# Fitting a minibinder to a DUF3231 protein, mutation by mutation

A phenylalanine sits in a loop near the start of the target chain, offering its aromatic ring at one end of a largely helical binding site. The target is a DUF3231 family protein from Bacillaceae, or possibly one domain of it. Facing it is an 87-residue minibinder that lays its beta strands across the target's helices.

Target sequence: MPNFEQLFESASTILQSLTDNKKDPLHVGEAMACWTCLAFVNNIITYEEIGLNTTTDPGVKELYQDGFKIANSHKKQLTKLMQEEGVTLPASPESKPNSDPSTVPVGTKFTDNELANTININFVVAANMCAAAASQCLRTDVGLMFIKFQAEKLSLGYKAKELMQQKGWLIVPPYYQPPGTPHPKK

Starting binder: DEELLNKIIKDALKEALKYAPDYDPDDVHVDVLILEVQKDGDYIIYTFLFTIIYKSKGKFVAAVVLVVAAQNDDGYKVLGSKEFDNN

Folding the sequences together gives this model.
């Protein structure tokens, strides 16, 4: 019995309308969220460039390369949307030239432990900014863009935590012990 | 009916997981949100948003998937899906 077959075209229309960005202008909250996120991403790219110029650890390098790739993807998408919608772009920092990490004076660079922890914090902050941006969007295409950005930052965060755990850099607080539970000895 | 909605969400999730074909069931993170509930005559139409974070070839990746399903007095059906794809 094809009770639901008359709805397939309606479902297709719903799916297309939620992903189409051509209907309404951005409201001021959406425009501000885009501007703020792009300004943040520009700073993150600078930090990631510095990390790539200073790290000698292959795992940290890979993490920074993945972060740089995703940050540049977000920059491109935000820039395209903002230009199409007439939102002024924030000033972009100059790119850092490539440098040989072996020539960086030790006292002027972060350690690999510090680089991994800092980029992980940046992924967390970025994911939270994206969630806040998504929650105020009325244009569902813009809201979905921020949800996807958040998910991509969370995926980078899982990779960062995996690396830090493998390296012994992840500091885990003591696990909660309910009252009356025997504590294992050392 | 809460039990019916849970069945619909389960089948909608199966549809969404098609966009994460090599996921590891022991290492996948899924979130669901009901974006919209619409009435169309005797039908109730749901639009679900699934956020799936899973490992693919040793890397964590993300899929954001929209799934549309409908119910009436007689049953329900998953009608279609689309991955939200950033450029």
């Amino acid at each position: 019995m094809p009770n639901f077959e008359q709805l397939f075209e309606s479902a297709s229309t719903i799916l297309q309308s939620l992903t189409d960005n051509k209907k309404d202008p951005l409201h001021v909250g959406e425009a501000m969220a885009c501007w703020t996120c792009l300004a943040f991403v520009n700073n993150i790219i600078t930090y990631e460039e510095i990390g790539l110029n200073t790290t000698t650890d292959p795992g940290v390098k890979e993490l920074y390369q993945d972060g740089f790739k995703i940050a540049n993807s977000h920059k491109k998408q935000l820039t395209k949307l903002m230009q199409e919608e007439g939102v002024t772009l924030p000033a972009s920092p100059e790119s850092k030239p490539n440098s040989d990490p072996s020539t960086v004076p030790v006292g002027t660079k972060f350690t690999d432990n510090e680089l991994a922890n800092t980029i992980n914090i940046n992924f967390v902050v970025a994911a939270n900014m994206c969630a806040a941006a998504a929650s105020q969007c009325l244009r569902t295409d813009v809201g979905l863009m921020f949800i996807k950005f958040q998910a991509e930052k969370l995926s980078l965060g899982y990779k960062a935590k995996e690396l830090m755990q493998q390296k012994g850099w992840l500091i885990v607080p003591p696990y909660y012990q309910p009252p009356g539970t025997p504590h294992p000895k050392k | 009916d809460e039990e019916l909605l849970n069945k619909i969400i389960k089948d909608a999730l199966k549809e969404a997981l098609k966009y994460a074909p090599d996921y590891d069931p022991d290492d996948v993170h899924v979130d669901v949100l009901i974006l919209e509930v619409q009435k169309d005559g005797d039908y109730i139409i749901y639009t679900f948003l699934f956020t799936i974070i899973y490992k693919s070839k040793g890397k964590f990746v993300a899929a954001v998937v929209l799934v549309v399903a409908a119910q009436n007095d007689d049953g329900y059906k998953v009608l279609g899906s689309k991955e939200f794809d950033n450029n």

All structures here, and all verdicts on whether binding rises, falls or holds, are computed rather than measured. Each design is made from the template, meaning the best binder so far.

## Y43->F/L66->Y/F84->M

With Y43->F/L66->Y/F84->M, the binder's predicted hold on the target loosens. On strand 2, F43 lacks the tyrosine hydroxyl and loses the hydrogen bonds to target Q6 and the N3 backbone. On strand 3, Y66 keeps target L18 and adds L144. In the binder's tail, M84 keeps target L144 and K148 but gives up T19 and M145.

Binder K82 also leaves target L15, and binder N86 leaves target Q77. These losses may explain the decline, though no single mutation can be blamed. The starting binder remains the template.

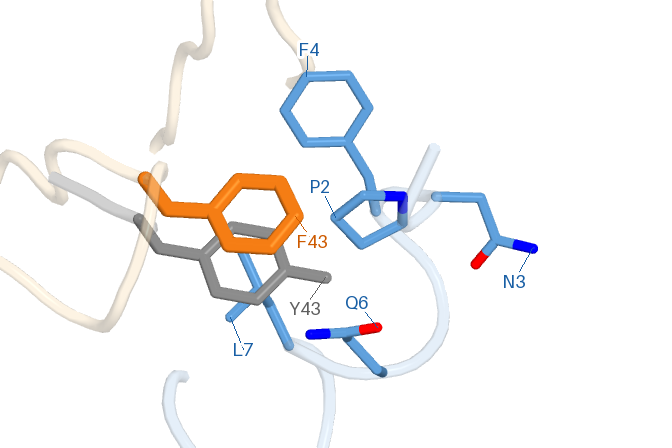
Y43->F beside target N3, F4, Q6 and L7, with the old side chain gray, the new one orange and target residues blue. Throughout, dashed lines are the polar contacts of just the one model drawn; some don't hold up in repeat predictions, and the text doesn't count them.

## Y43->F/Q71->R

The Y43->F/Q71->R variant's engagement with the target is predicted to remain steady. F43 again loses the hydrogen bonds but still rests against target F4, Q6 and L7, trading N3 for P2. Position 71, on strand 3, only grazes target F4 with either side chain. The hydroxyl thus looks dispensable, which casts suspicion on the previous design's other mutations. The template is unchanged.

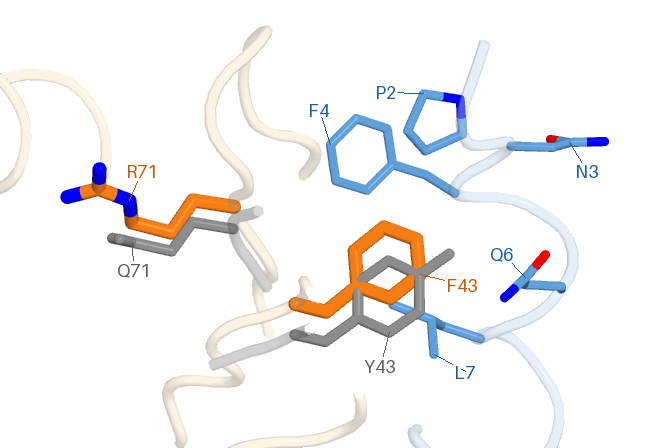
Y43->F/Q71->R with target P2, N3, F4, Q6 and L7.

## F60->W/K77->R

Given F60->W/K77->R, predicted binding rises. On strand 3, W60 keeps the phenylalanine's contacts with target S155, Y158 and K159, and also reaches and hydrogen-bonds to E162. Tryptophan's larger ring carries an NH donor that phenylalanine lacks, a plausible source of the gain, although the mutations are not tested apart.

On strand 4, R77 lies against target F4 and F8, as the lysine does. Elsewhere, binder I53 picks up target A151, while binder Y43 slips off target Q6. Both mutations enter the template.

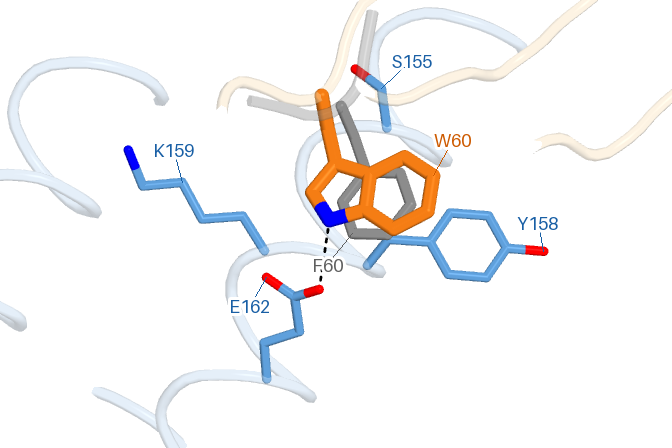
F60->W among target S155, Y158, K159 and E162.

## Y43->F/T51->M/G80->R

The binder is changed by Y43->F/T51->M/G80->R, and what follows is a predicted enhancement of binding. On strand 2, T51 hardly reaches the target, whereas the longer M51 settles against its Q150 and A151. On strand 4, R80 puts a side chain where there was none, covering target F8 and A11 and hydrogen-bonding to S12. F43 adds target F4 and Q6 to N3 and L7.

Binder L66 shifts from target L18 to L15, and binder L49 and W60 lose their packing against target L144 and E162, respectively. Filling unused space at 51 and 80 may outweigh those losses. All three mutations are carried forward.

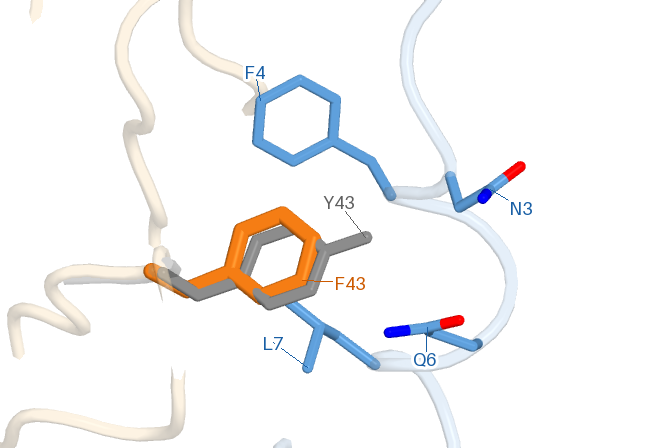
Y43->F next to target N3, F4, Q6 and L7.

## V68->K/R77->M

Introduce V68->K/R77->M and what you get is a decline in predicted binding. On strand 3, K68 meets the same target residues as valine: A11, I14 and L15. That patch is nonpolar, so a charge there probably sheds water without finding a partner. M77 keeps target F4 and F8 but forfeits the arginine's salt bridge to E5. New contacts from binder I45, R80 and K82 do not appear to compensate, and the template stands.

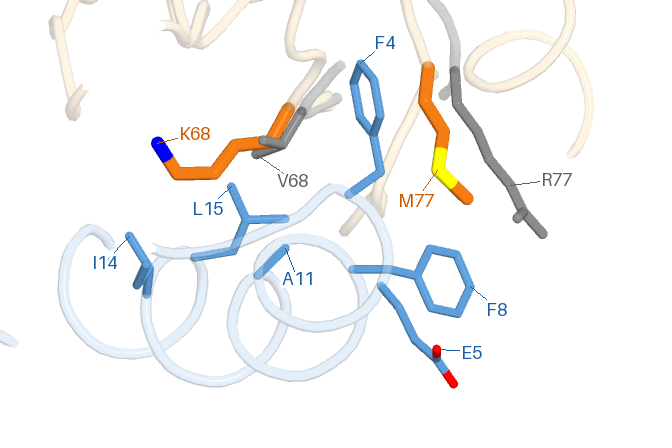
V68->K/R77->M with target F4, E5, F8, A11, I14 and L15.

## K55->G/A62->G/R77->V

With K55->G/A62->G/R77->V, the binder's modelled grip is essentially unchanged. G55, on strand 2, loses the salt bridge to target E162, and binder D27 now lies near that like charge. G62, on strand 3, exchanges packing against target A151 and E152 for a backbone hydrogen bond to K148. V77 retains target F4 but loses F8 and E5.

The contacts do not readily explain why this costs so little. The result does suggest that the E5 salt bridge is optional, making K68 the likelier problem in the previous design. None of these mutations is kept.

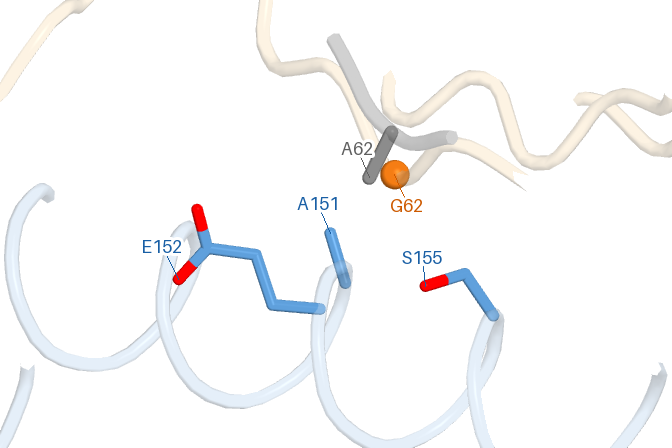
A62->G opposite target A151, E152 and S155.

## H29->V/M51->E/N86->H

The H29->V/M51->E/N86->H variant's engagement is expected to fade. On strand 1, H29 packs against and hydrogen-bonds to target Y158, which valine scarcely reaches. E51 replaces methionine's packing against target Q150 and A151 with a charged group that only skims I147 and Q150. In the tail, H86 keeps target M145 but loses K148 and the hydrogen-bonded Q77. Every mutation thins the interface, so any could contribute. The template stays.

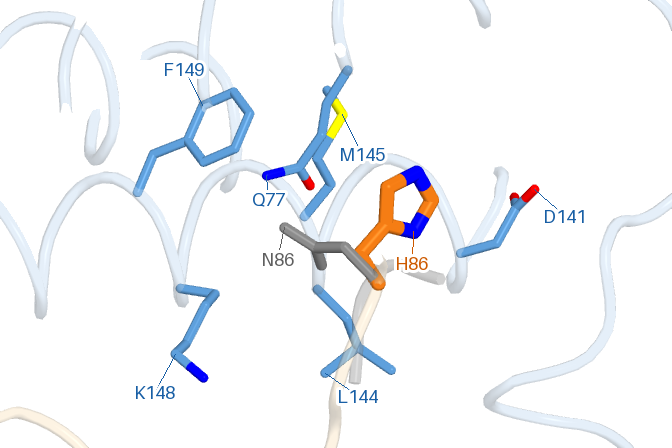
N86->H near target Q77, M145 and K148.

## I9->K/V61->K

Computed binding, given I9->K/V61->K, goes up. Position 9, on the binder's first helix, has no lasting target contact before or after, and position 61, on strand 3, merely brushes target S155 either way. Binder L49 regains target L144, but the lysines' own contacts do not explain the improvement. Both join the template.

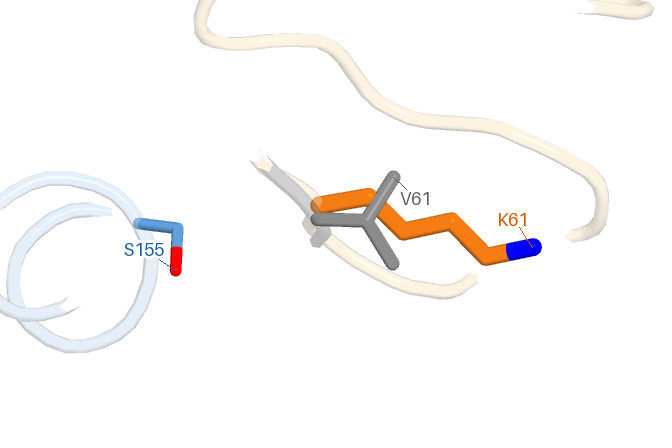
V61->K with target S155.

## I53->V/N86->P

Changing the binder by I53->V/N86->P has no net effect on predicted binding. On strand 2, V53 is a carbon smaller than isoleucine yet still meets target A151, L154, S155 and Y158. P86 touches target Q77 and K148, as the template's asparagine does, and binder M51 gains target I147. Much the same surface stays covered, and the template is retained.

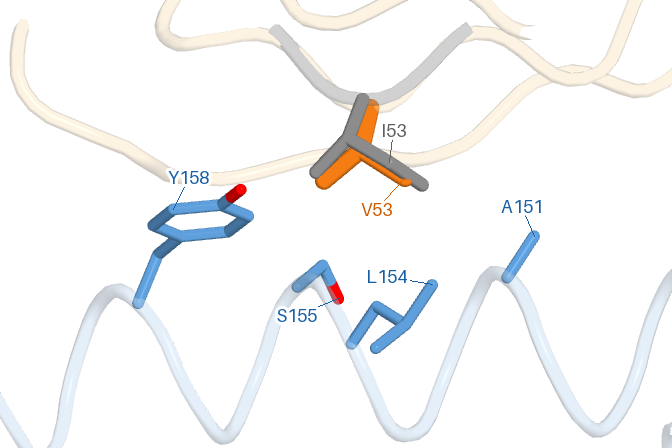
I53->V against target A151, L154, S155 and Y158.

## L49->Y/I53->V/K57->G

Introduce L49->Y/I53->V/K57->G and you get no real shift in computed binding. On strand 2, tyrosine takes over leucine's contacts with target L144 and I147. V53 preserves its packing, and binder M51 again reaches target I147. Loop position 57 makes no stable contact as lysine or glycine. The ring at 49 seems to offer nothing beyond leucine, and the template stays put.

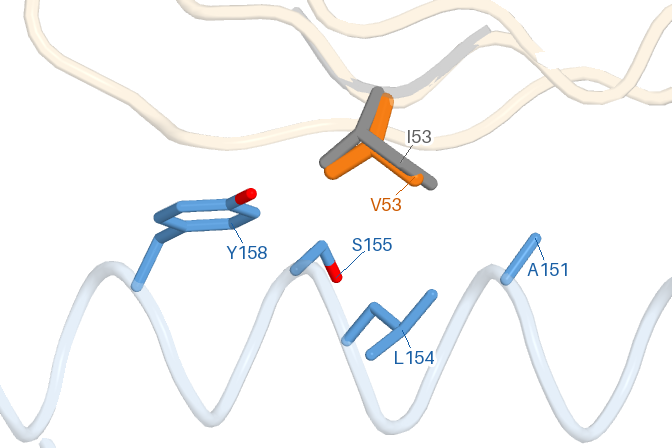
I53->V with target A151, L154, S155 and Y158.

## A62->S/D74->L

With A62->S/D74->L, the predicted hold stays about the same. S62 hydrogen-bonds to target K148 through both backbone and side chain, keeping A151 but losing E152. In a loop, L74 leans on target P2, which aspartate only grazes. Hydrogen bonds to a lysine often just replace bonds to water, which may be why these bring no advantage. Neither mutation is adopted.

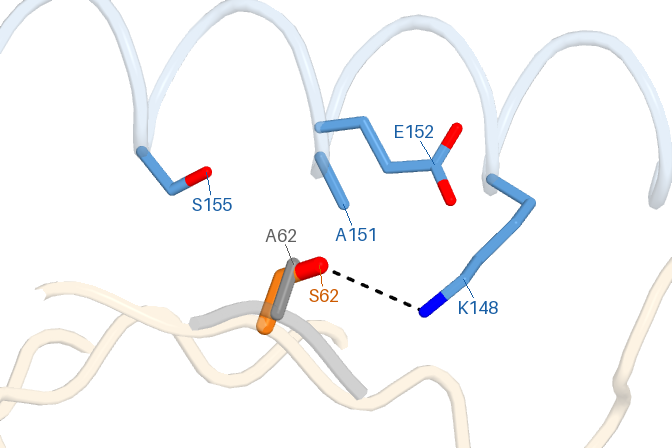
A62->S beside target K148, A151, E152 and S155.

## L49->Y/I53->V

The L49->Y/I53->V variant's modelled engagement remains steady. Here Y49 touches target I147 but loses L144, while V53 keeps its usual partners and binder M51 adds target I147. The outcome matches the version containing K57->G, suggesting that this loop mutation matters little. The template is unchanged.

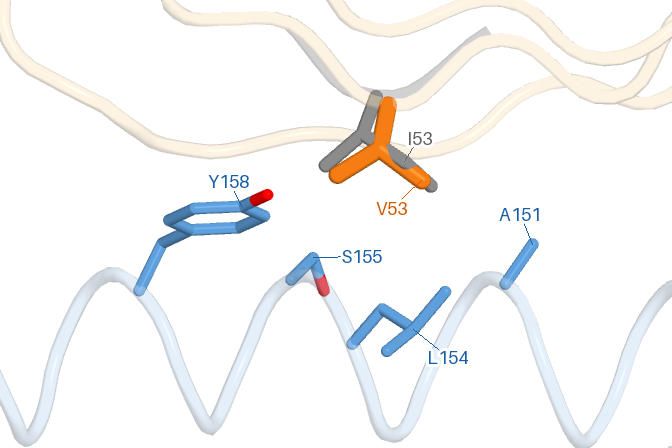
I53->V facing target A151, L154, S155 and Y158.

## Q38->R/I53->V

Given Q38->R/I53->V, predicted binding stays level. On strand 1, the longer R38 rests against target I14, which glutamine hardly reaches. V53 again covers isoleucine's patch, with binder M51 meeting target I147. The added contacts apparently contribute little, and the template carries on without either mutation.

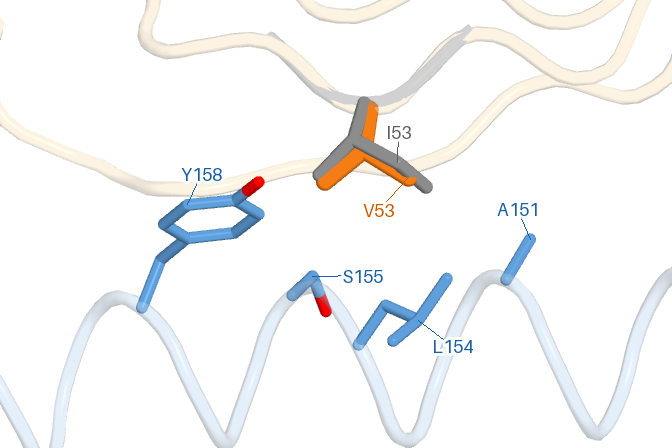
I53->V alongside target A151, L154, S155 and Y158.

## H29->M/V68->N

The binder is changed by H29->M/V68->N, and the predicted consequence is impaired binding. M29 still lies against target Y158 but loses the hydrogen bond. N68 keeps target A11 and L15, loses I14, and brings a polar amide into a greasy patch. Binder F43 and L66 also lose target Q6 and L15, respectively.

Both polar replacements for V68 thus accompany a decline, but so do both replacements for H29, and neither position is tested alone. The template keeps its residues.

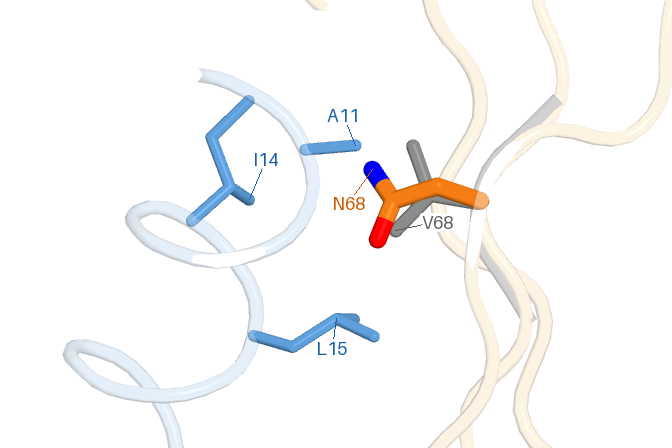
V68->N at target A11, I14 and L15.

## K7->R/N86->P

Introduce K7->R/N86->P and expected binding does not shift. Position 7, on the binder's first helix, stays positively charged and makes no persistent target contact. P86 again preserves packing against target Q77 and K148, so asparagine's amide seems unnecessary there. The template remains as it is.

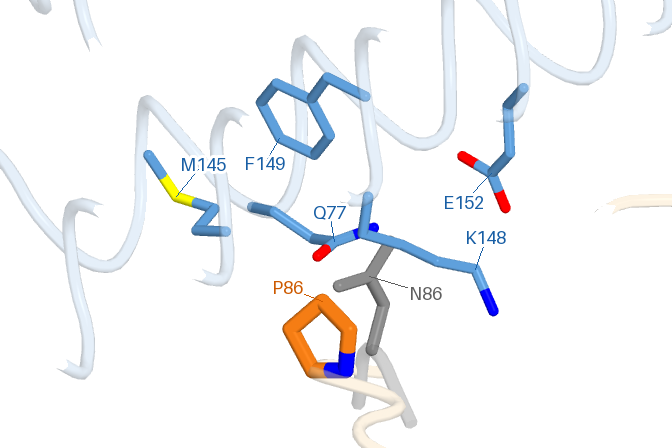
N86->P near target Q77, M145, K148, F149 and E152.

## T47->W/N72->V/D74->I

With T47->W/N72->V/D74->I, the binder's computed hold weakens. On strand 2, W47 presses against target I14, L15 and L18, where threonine makes only glancing contact. On strand 3, V72 keeps target F4 and adds P2, while I74 loses the aspartate's faint touch on P2.

Meanwhile, binder F43, L66 and R77 lose target Q6, L144 and F8, respectively. The bulky tryptophan may wedge the surfaces apart, though its effect is not isolated. These mutations are left behind.

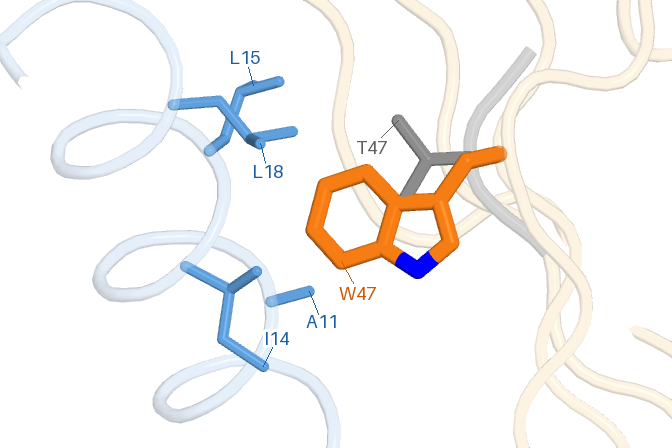
T47->W with target A11, I14, L15 and L18.

## The resulting binder

The best design combines F60->W/K77->R, Y43->F/T51->M/G80->R and I9->K/V61->K. It is predicted to bind far better than the starting binder, and its interface is modelled with confidence.

Final sequence: DEELLNKIKKDALKEALKYAPDYDPDDVHVDVLILEVQKDGDFIIYTFLFMIIYKSKGKWKAAVVLVVAAQNDDGYRVLRSKEFDNN

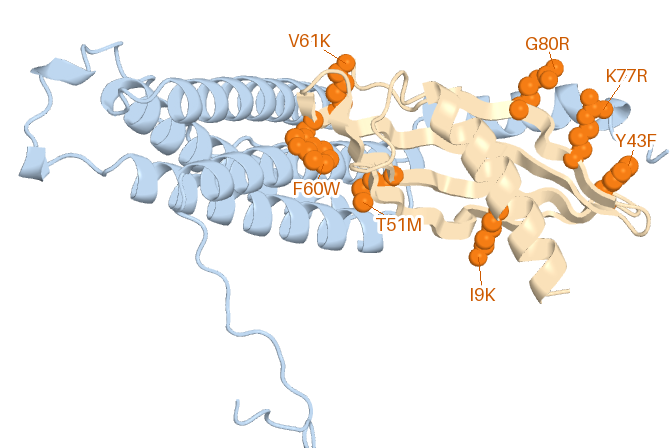
The whole final complex, with the target pale blue, the binder pale orange and side chains that differ from the start as orange spheres.

## What this target wants

The predictions favor a broad nonpolar sheet face. Binder F43, A70, R77 and L79 gather around target F4, L7 and F8, while binder V68 covers target A11, I14 and L15. Binder L49, M51, I53, V64 and F84 follow the target helix from L144 to Y158.

They also favor side chains that combine packing with a hydrogen bond: binder W60 to target E162, binder R80 to target S12, and binder H29 to target Y158. Position 51 seems to suit a long, uncharged side chain. Lysines at 9 and 61 are favored as a pair, for unclear reasons. Because mutations come in groups, each individual preference is an inference.

The binder appears to tolerate tyrosine at 49, valine at 53, glycine or serine at 62, and proline at 86. The predictions lean against polar residues at 68, a negative charge at 51, replacing H29 or F84, and added bulk at 47 or 66, especially when a new contact comes at the expense of existing packing.